# An antibody Fv against a Nostocales cupin domain

The site on this cupin domain-containing protein from Nostocales mixes two kinds of chemistry. Acidic side chains, which need polar partners if they are buried, lie beside nonpolar ones that offer surface for packing. A binder has to accommodate both, across strands and the loops between them.

The binder is an antibody Fv, with heavy (HC) and light (LC) chains each numbered sequentially. Residues without a chain label belong to the target. Each variant is compared with the parent, the best design up to that point. All structures and binding effects are model predictions, and experiments could show otherwise.

Target sequence: MQFSLVCLTADTEIPEHVASRNISVTVIEGRGVLTLEGREITLQPGVFVYIPASIPHALRALENLAFLHT

Starting design: VH: QVQLQESGPGLVKPSETLSLTCTVSGGSLSGYYWSWIRQPPGKGLEWIGYIYGSGSTDYNPSLKSRVTISVDTAKNQFSLNLNSVTAADTAVYYCARFDSVESRSRRRGGDEDVWGQGTPVTVSS VL: DIVMTQSPLSLPVTPGEPASMSCRSSQSADDPHLFGRIDWYLQKPGQSPQLLIYLISRRASGVSDRFSGSGSGTNFTLKISRVEAEDVGVYYCMQLTINSITFGPGTKVDIK

Predicted structure:
Amino acid sequence: MQFSLVCLTADTEIPEHVASRNISVTVIEGRGVLTLEGREITLQPGVFVYIPASIPHALRALENLAFLHT
Amino acid sequence: QVQLQESGPGLVKPSETLSLTCTVSGGSLSGYYWSWIRQPPGKGLEWIGYIYGSGSTDYNPSLKSRVTISVDTAKNQFSLNLNSVTAADTAVYYCARFDSVESRSRRRGGDEDVWGQGTPVTVSS
Amino acid sequence: DIVMTQSPLSLPVTPGEPASMSCRSSQSADDPHLFGRIDWYLQKPGQSPQLLIYLISRRASGVSDRFSGSGSGTNFTLKISRVEAEDVGVYYCMQLTINSITFGPGTKVDIK
Repeated sequence: MQFSLVCLTADTEIPEHVASRNISVTVIEGRGVLTLEGREITLQPGVFVYIPASIPHALRALENLAFLHT
Repeated sequence: QVQLQESGPGLVKPSETLSLTCTVSGGSLSGYYWSWIRQPPGKGLEWIGYIYGSGSTDYNPSLKSRVTISVDTAKNQFSLNLNSVTAADTAVYYCARFDSVESRSRRRGGDEDVWGQGTPVTVSS
Repeated sequence: DIVMTQSPLSLPVTPGEPASMSCRSSQSADDPHLFGRIDWYLQKPGQSPQLLIYLISRRASGVSDRFSGSGSGTNFTLKISRVEAEDVGVYYCMQLTINSITFGPGTKVDIK
């Protein structure tokens, strides 16, 4: 798949992990926090985050959250 | 230093409910995966379930119909109820804390997991 | 459901020699709907499990640099560059996802 739509309910957490490939997160709806190697990034509609391969990241939905994962 | 200690009966009769409590000392319950894991004699580790964040739970599908995990924030404890036990439920039961996004955003690193010492439970007539 | 397998299930070793063991997941750690994390635990005889390697390849605090982890997708490897007597025990791989934790069956490392 070229991209995935990921939808999380409020308070859902994606645990810290790494990906084998470069990925990106583009927020469509809702709010959350992306932790990228210890730095917090506020997620809200229109936010784009590029995550290099092997860099630890985690995510928590503060509201129901929808984002594109590539 | 956070420490976890399991407590509860070591012997349970078949068809009864196994109830265990994990007491957390030296830290808060907030923001972690509070988990129960078991190990039958001579066998590997089996995840039972966890409770996270605002009290959301997830359970091992093979046990889900019999398992309830709950938290008591006033006592700083979380608990396991496993209904309708059989001899196959004989095991050492561990409680454990696994890190979460919330805990990592306040600290760096992924090596903050904590395990209790384990409590043996035998299911026998 | 995720199924984890480990090979070999029993690994007799000689102190001073290298050792290697593998772990396979039925679902990829890169799956965008699962967001998996792969960790390794060591359970020494009579003890609770302890974290050895997290995030595939990162050593937990206090773990010797003789231990290394690698892998991606569905296949992961733990290596010990030179086995010592205190390395005996059962090595479990684990996959943590959004809503589940799954352990492998373990590789028992023992002195020949």

## HC 100 and the surrounding loops

The first variant is HC S100M/LC R58M. HC S100, in CDR-H3, only grazes E13, while LC R58, in CDR-L2, packs against P56. Predicted binding is weaker. The variant has no reliable pose, so the cost of a bulkier HC 100 cannot be separated from that of losing the arginine.

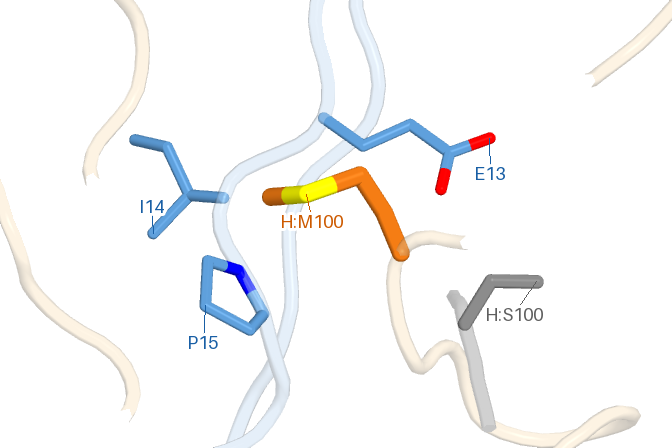
HC S100M near target E13, I14 and P15, with the old side chain in gray, the new one in orange and target residues in blue. Here and below, any dashes link polar atoms that lie close in one sampled model; the text follows the consensus of the predictions, so the two can differ.

HC S100G/LC R37K/LC L55V changes the same serine, an arginine that brushes E16 and H17, and a leucine resting on E16, H17 and P56. The combination is predicted to destabilize the complex. Its placement is uncertain. Valine may fall short of the surface that leucine covers, though any of the mutations could be responsible.

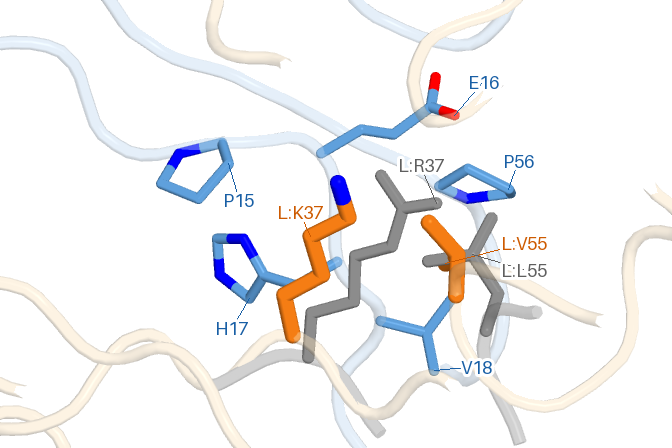
LC L55V and LC R37K beside target residues P15 to V18 and P56.

In HC S100T/HC S105N/LC P32S, the serine near E13 changes along with two firmer contacts: HC S105 hydrogen-bonds to E40, and LC P32 packs on S4 and H69. The modelled interaction gets weaker, and no dependable pose emerges. Losing the proline could cost both packing and rigidity in CDR-L1.

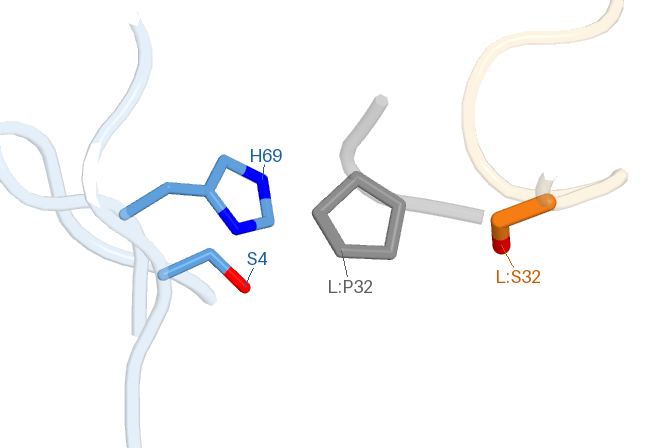
LC P32S near target S4 and H69, with the variant overlaid on the parent's pose.

LC R37W alone replaces the arginine at the fringe of E16 and H17. It is predicted to destabilize the complex. There is no trustworthy pose to inspect, but a rigid indole may fit poorly here, and it gives up a positive charge near E16.

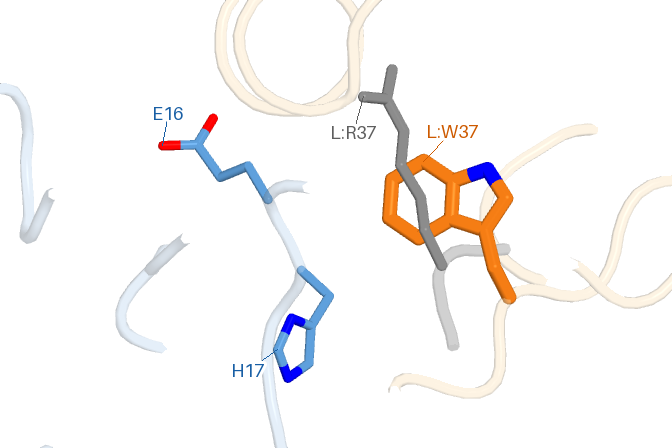
LC R37W beside target E16 and H17.

HC S100A/LC I56F alters two marginal contacts, with E13 and V18 respectively. Predicted binding weakens. The pose is again unresolved, and the parent's light contacts do not explain the loss.

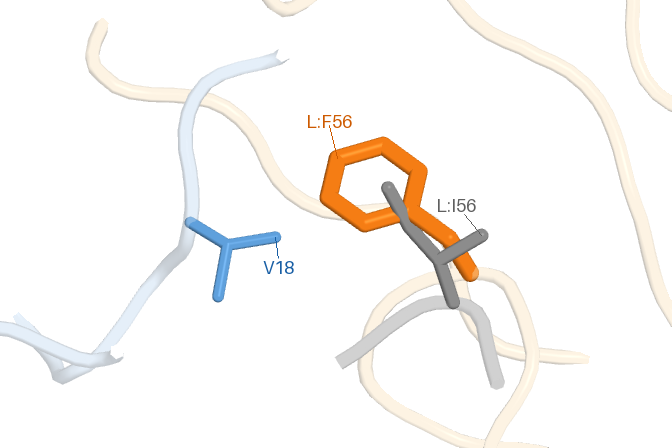
LC I56F next to target V18.

## CDR-H3 along the E13 strand

HC V101N replaces a valine that packs on E13, A58, L59 and R60 and hydrogen-bonds to E13 through its backbone. The mutation is predicted to stabilize the complex, and this variant becomes the parent. The asparagine still packs on E13 and A58 and now hydrogen-bonds to the backbones of I14 and L59, while LC F35 loses contact with F67. Its amide probably satisfies backbone groups that valine can only cover.

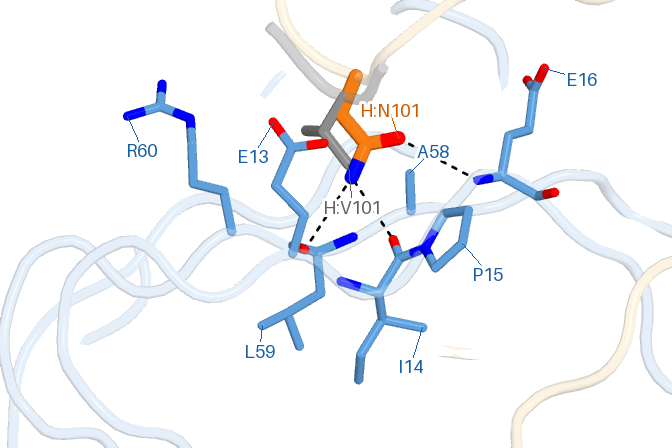
HC V101N among target residues E13 to E16 and A58 to R60.

Next comes HC Y52K/HC R104L/LC L55K. In this parent, HC Y52 skims E13, HC R104 skims E40, and LC L55 still lies on E16, H17 and P56. Predicted binding is much weaker, with no credible pose. Removing an arginine near acidic residues and putting a charge at a packing position are both plausible causes.

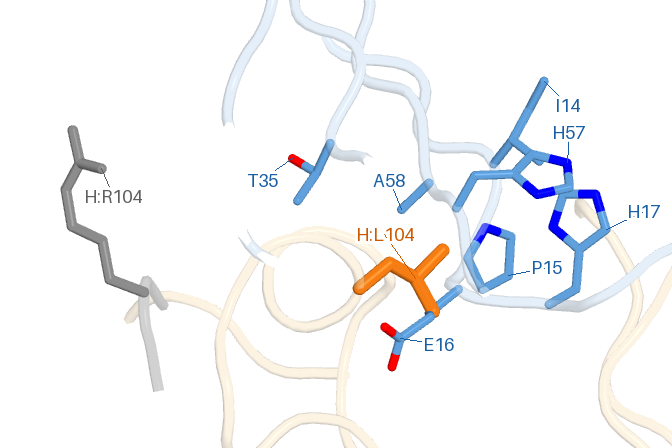
HC R104L, overlaid on the parent's pose, with target I14 to H17, T35, H57 and A58.

HC S100N/LC G36I enlarges the serine near E13 and a CDR-L1 glycine that just reaches H17 and V18. The modelled interaction gets weaker. HC N100 packs on P15, while LC I36 makes only glancing contact with H17. The isoleucine adds little packing and may strain a backbone shape suited to glycine.

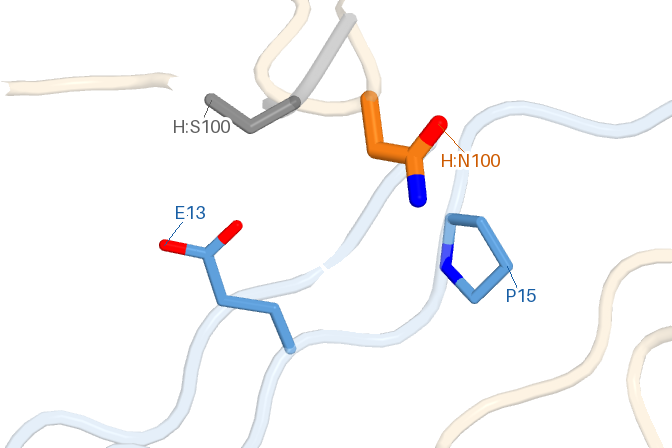
HC S100N near target E13 and P15.

## CDR-L1 against I14 and H17

HC G110N/LC F35G changes a glycine with no lasting target contact and a phenylalanine that packs on V6, I14, H17 and H69. The pair is predicted to destabilize the complex. HC N110 stays uninvolved, and LC G35 barely reaches I14 and H17. A new hydrogen bond from LC H33 to the L5 backbone apparently cannot make up for lost packing or a looser loop.

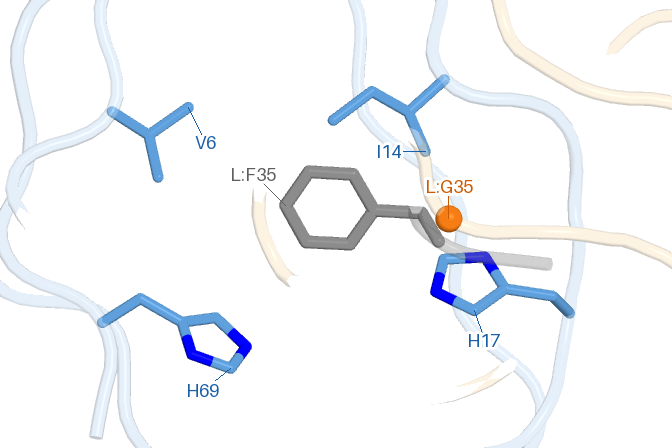
LC F35G with target V6, I14, H17 and H69.

HC Y33F/LC F35P replaces the same phenylalanine and removes the hydroxyl from a CDR-H1 tyrosine that hydrogen-bonds to and packs on E13. Predicted binding is stronger, so both mutations enter the parent. HC F33 packs on P15, LC P35 retains I14 and H17, and HC N101 leaves A58. Unlike glycine, proline keeps some nonpolar contact and stiffens the loop, which may offset its smaller size, but neither mutation is tested alone.

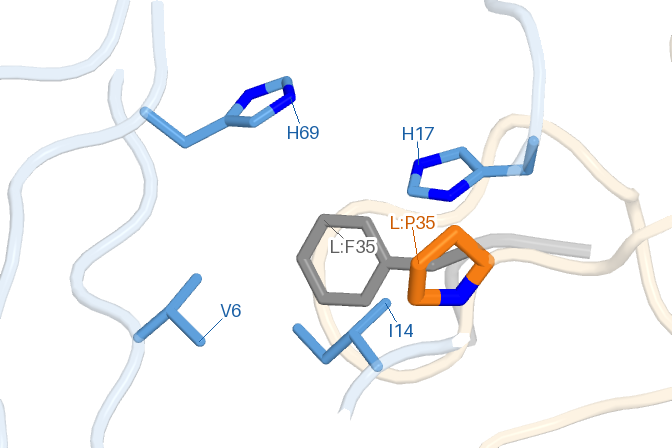
LC F35P with target V6, I14, H17 and H69.

LC G36P changes the neighbouring glycine, now only brushing H17. The modelled interaction gets far weaker, and the binder cannot be placed reliably. Together with the isoleucine variant, this suggests that LC 36 needs glycine's small size or backbone freedom.

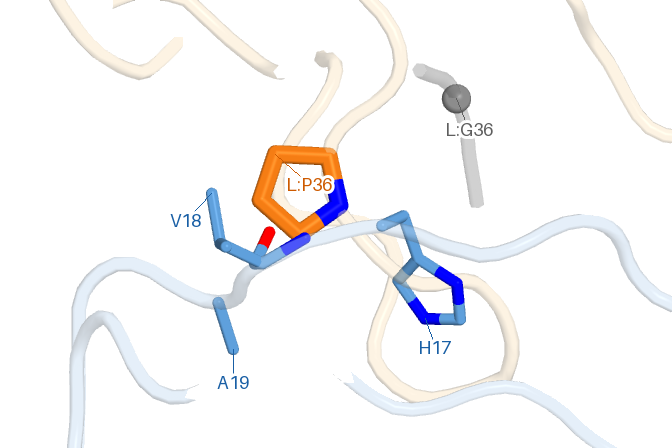
LC G36P near target H17, V18 and A19, overlaid on the parent's pose.

## CDR-L2 against E16, H17 and P56

LC L55E puts a carboxylate in place of the leucine that covers E16, H17 and P56. It is predicted to destabilize the complex severely. No convincing pose results, but repulsion from E16 and the loss of nonpolar packing are likely reasons.

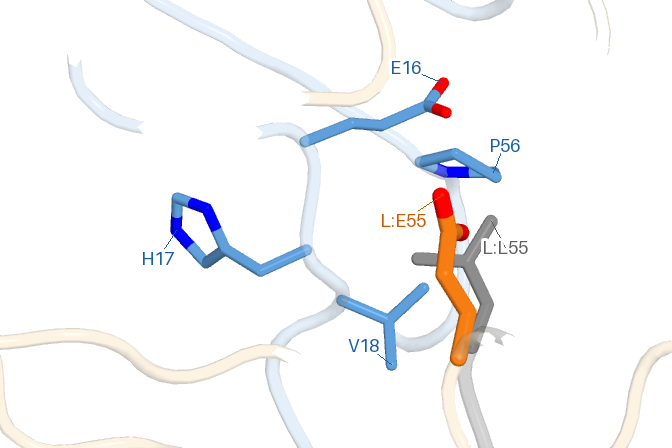
LC L55E, overlaid on the parent's pose, with target E16, H17, V18 and P56.

HC F98R/LC P35G/LC L55M changes that leucine, the proline on I14 and H17, and a phenylalanine with no persistent target contact. Predicted binding is far weaker, and the pose is undetermined. Glycine at LC 35 is again a suspect, and arginine at HC 98 could disturb the base of CDR-H3. The methionine's own effect cannot be read from this variant.

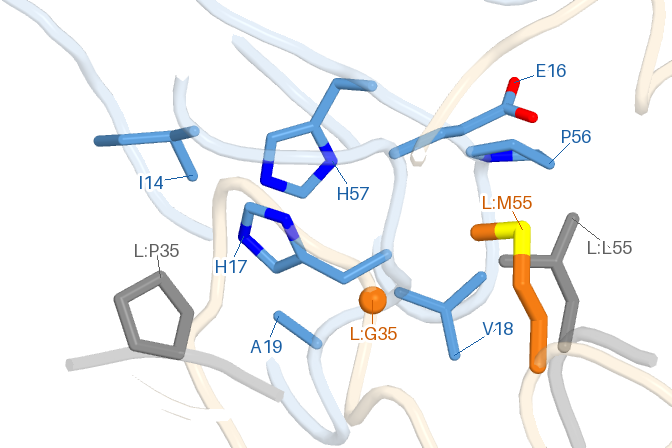
LC L55M and LC P35G, overlaid on the parent's pose, with target I14, E16 to A19, P56 and H57.

## CDR-H3 between E13 and E16

HC S103T adds a methyl group to a serine that, in this parent, hydrogen-bonds to E16 through both backbone and side chain and packs on E37. The modelled interaction gets weaker. The threonine makes no steady contact. Also lost are the hydrogen bonds from HC N101 to T35 and from the HC E102 backbone to E16, and the packing of HC R107 on G38. The branched side chain probably shifts the loop.

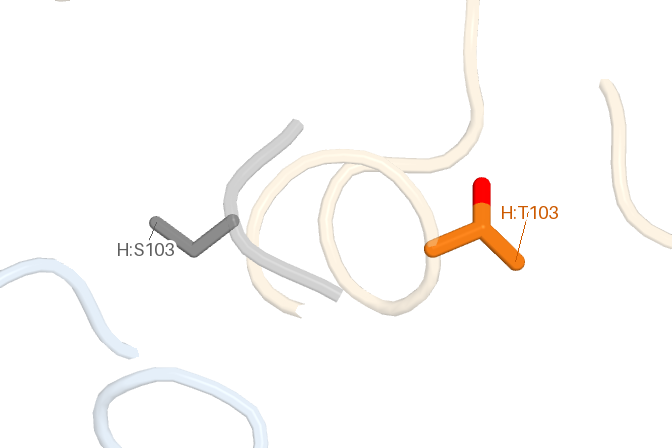
HC S103T, with the parent overlaid on the variant's pose and no target residue close enough to draw.

HC S100D/HC S103P/LC P35L changes that serine, the proline on I14 and H17, and HC S100, which now hydrogen-bonds to E13 and, backbone to backbone, to E16. The set is predicted to destabilize the complex greatly. Without a reliable pose the cause is open, but aspartate brings negative charge near the glutamates, and proline cannot donate hydrogen bonds as serine does.

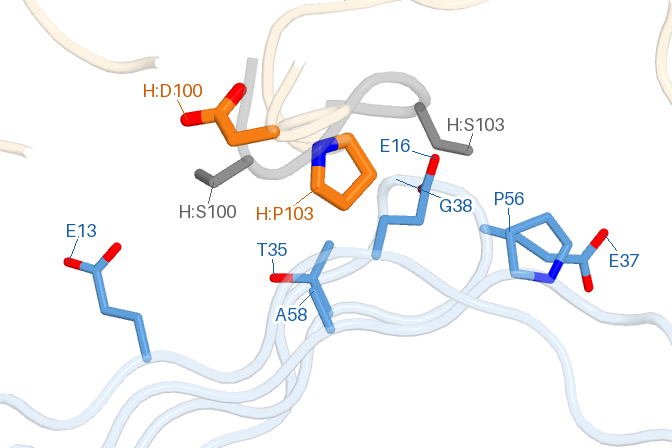
HC S103P and HC S100D with target E13, E16, T35, E37, G38, P56 and A58.

HC F33Y/HC N101A/LC L55M restores the tyrosine in place of a phenylalanine packed on P15. It also trims an asparagine that now packs on E16 and hydrogen-bonds to T35, and replaces the leucine on E16, H17 and P56. Predicted binding is stronger, and all three mutations are kept.

HC Y33 only grazes E13, while HC A101 packs on it and hydrogen-bonds to it through the backbone. LC M55 keeps the leucine's contacts and adds V18. HC S105 packs on E40, and LC R58 gains a hydrogen bond to the S54 backbone, while the backbones of HC S100, E102 and S103 lose their bonds to E16. A reseated CDR-H3 and methionine's longer reach may both contribute, though no single mutation can be credited.

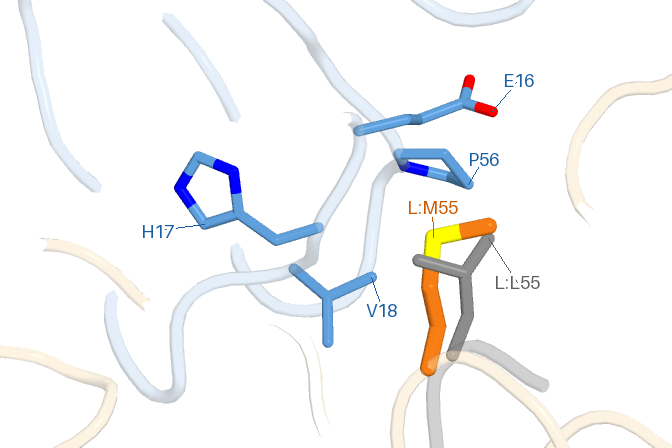
LC L55M with target E16, H17, V18 and P56.

## The interface as a whole

This last variant is the best overall. It differs from the start by HC V101A/LC F35P/LC L55M, and its predicted binding is much stronger, although confidence in the modelled interface is only moderate.

Final design: VH: QVQLQESGPGLVKPSETLSLTCTVSGGSLSGYYWSWIRQPPGKGLEWIGYIYGSGSTDYNPSLKSRVTISVDTAKNQFSLNLNSVTAADTAVYYCARFDSAESRSRRRGGDEDVWGQGTPVTVSS VL: DIVMTQSPLSLPVTPGEPASMSCRSSQSADDPHLPGRIDWYLQKPGQSPQLLIYMISRRASGVSDRFSGSGSGTNFTLKISRVEAEDVGVYYCMQLTINSITFGPGTKVDIK

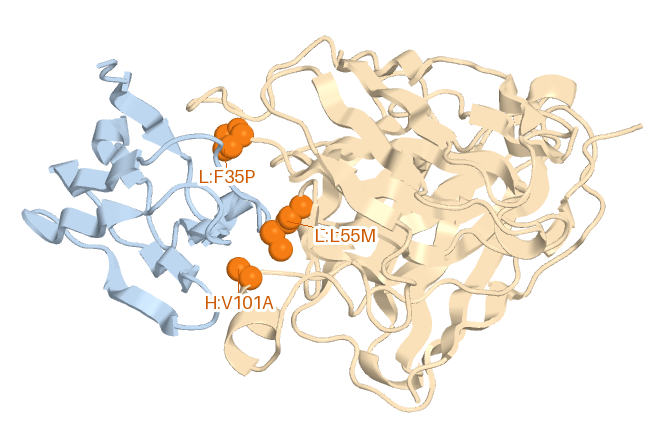
The final complex, with the target in pale blue, the binder in pale orange and side chains that differ from the start as orange spheres.

On the acidic side, the predictions favor a compact residue at HC 101, either alanine with its backbone bonded to E13 or asparagine with its own hydrogen bonds. In the final model, HC R104 forms a salt bridge with E13 and HC S105 hydrogen-bonds to E40. HC D99 sits near the like-charged E16, a possible liability that remains untested.

On the LC side, they favor nonpolar packing: proline at LC 35 against I14 and H17, and methionine or leucine at LC 55 against E16, H17 and P56. LC P32, H33, I56, L96 and I98 extend the packing, while LC D30 and R58 hydrogen-bond to S20 and S54.

The clearest things to avoid, each predicted to weaken binding on its own, are glutamate at LC 55, proline at LC 36, tryptophan at LC 37 and threonine at HC 103. Glycine at LC 35 and every replacement tried for HC S100 also fare poorly, but only alongside other mutations, so those cautions are less certain.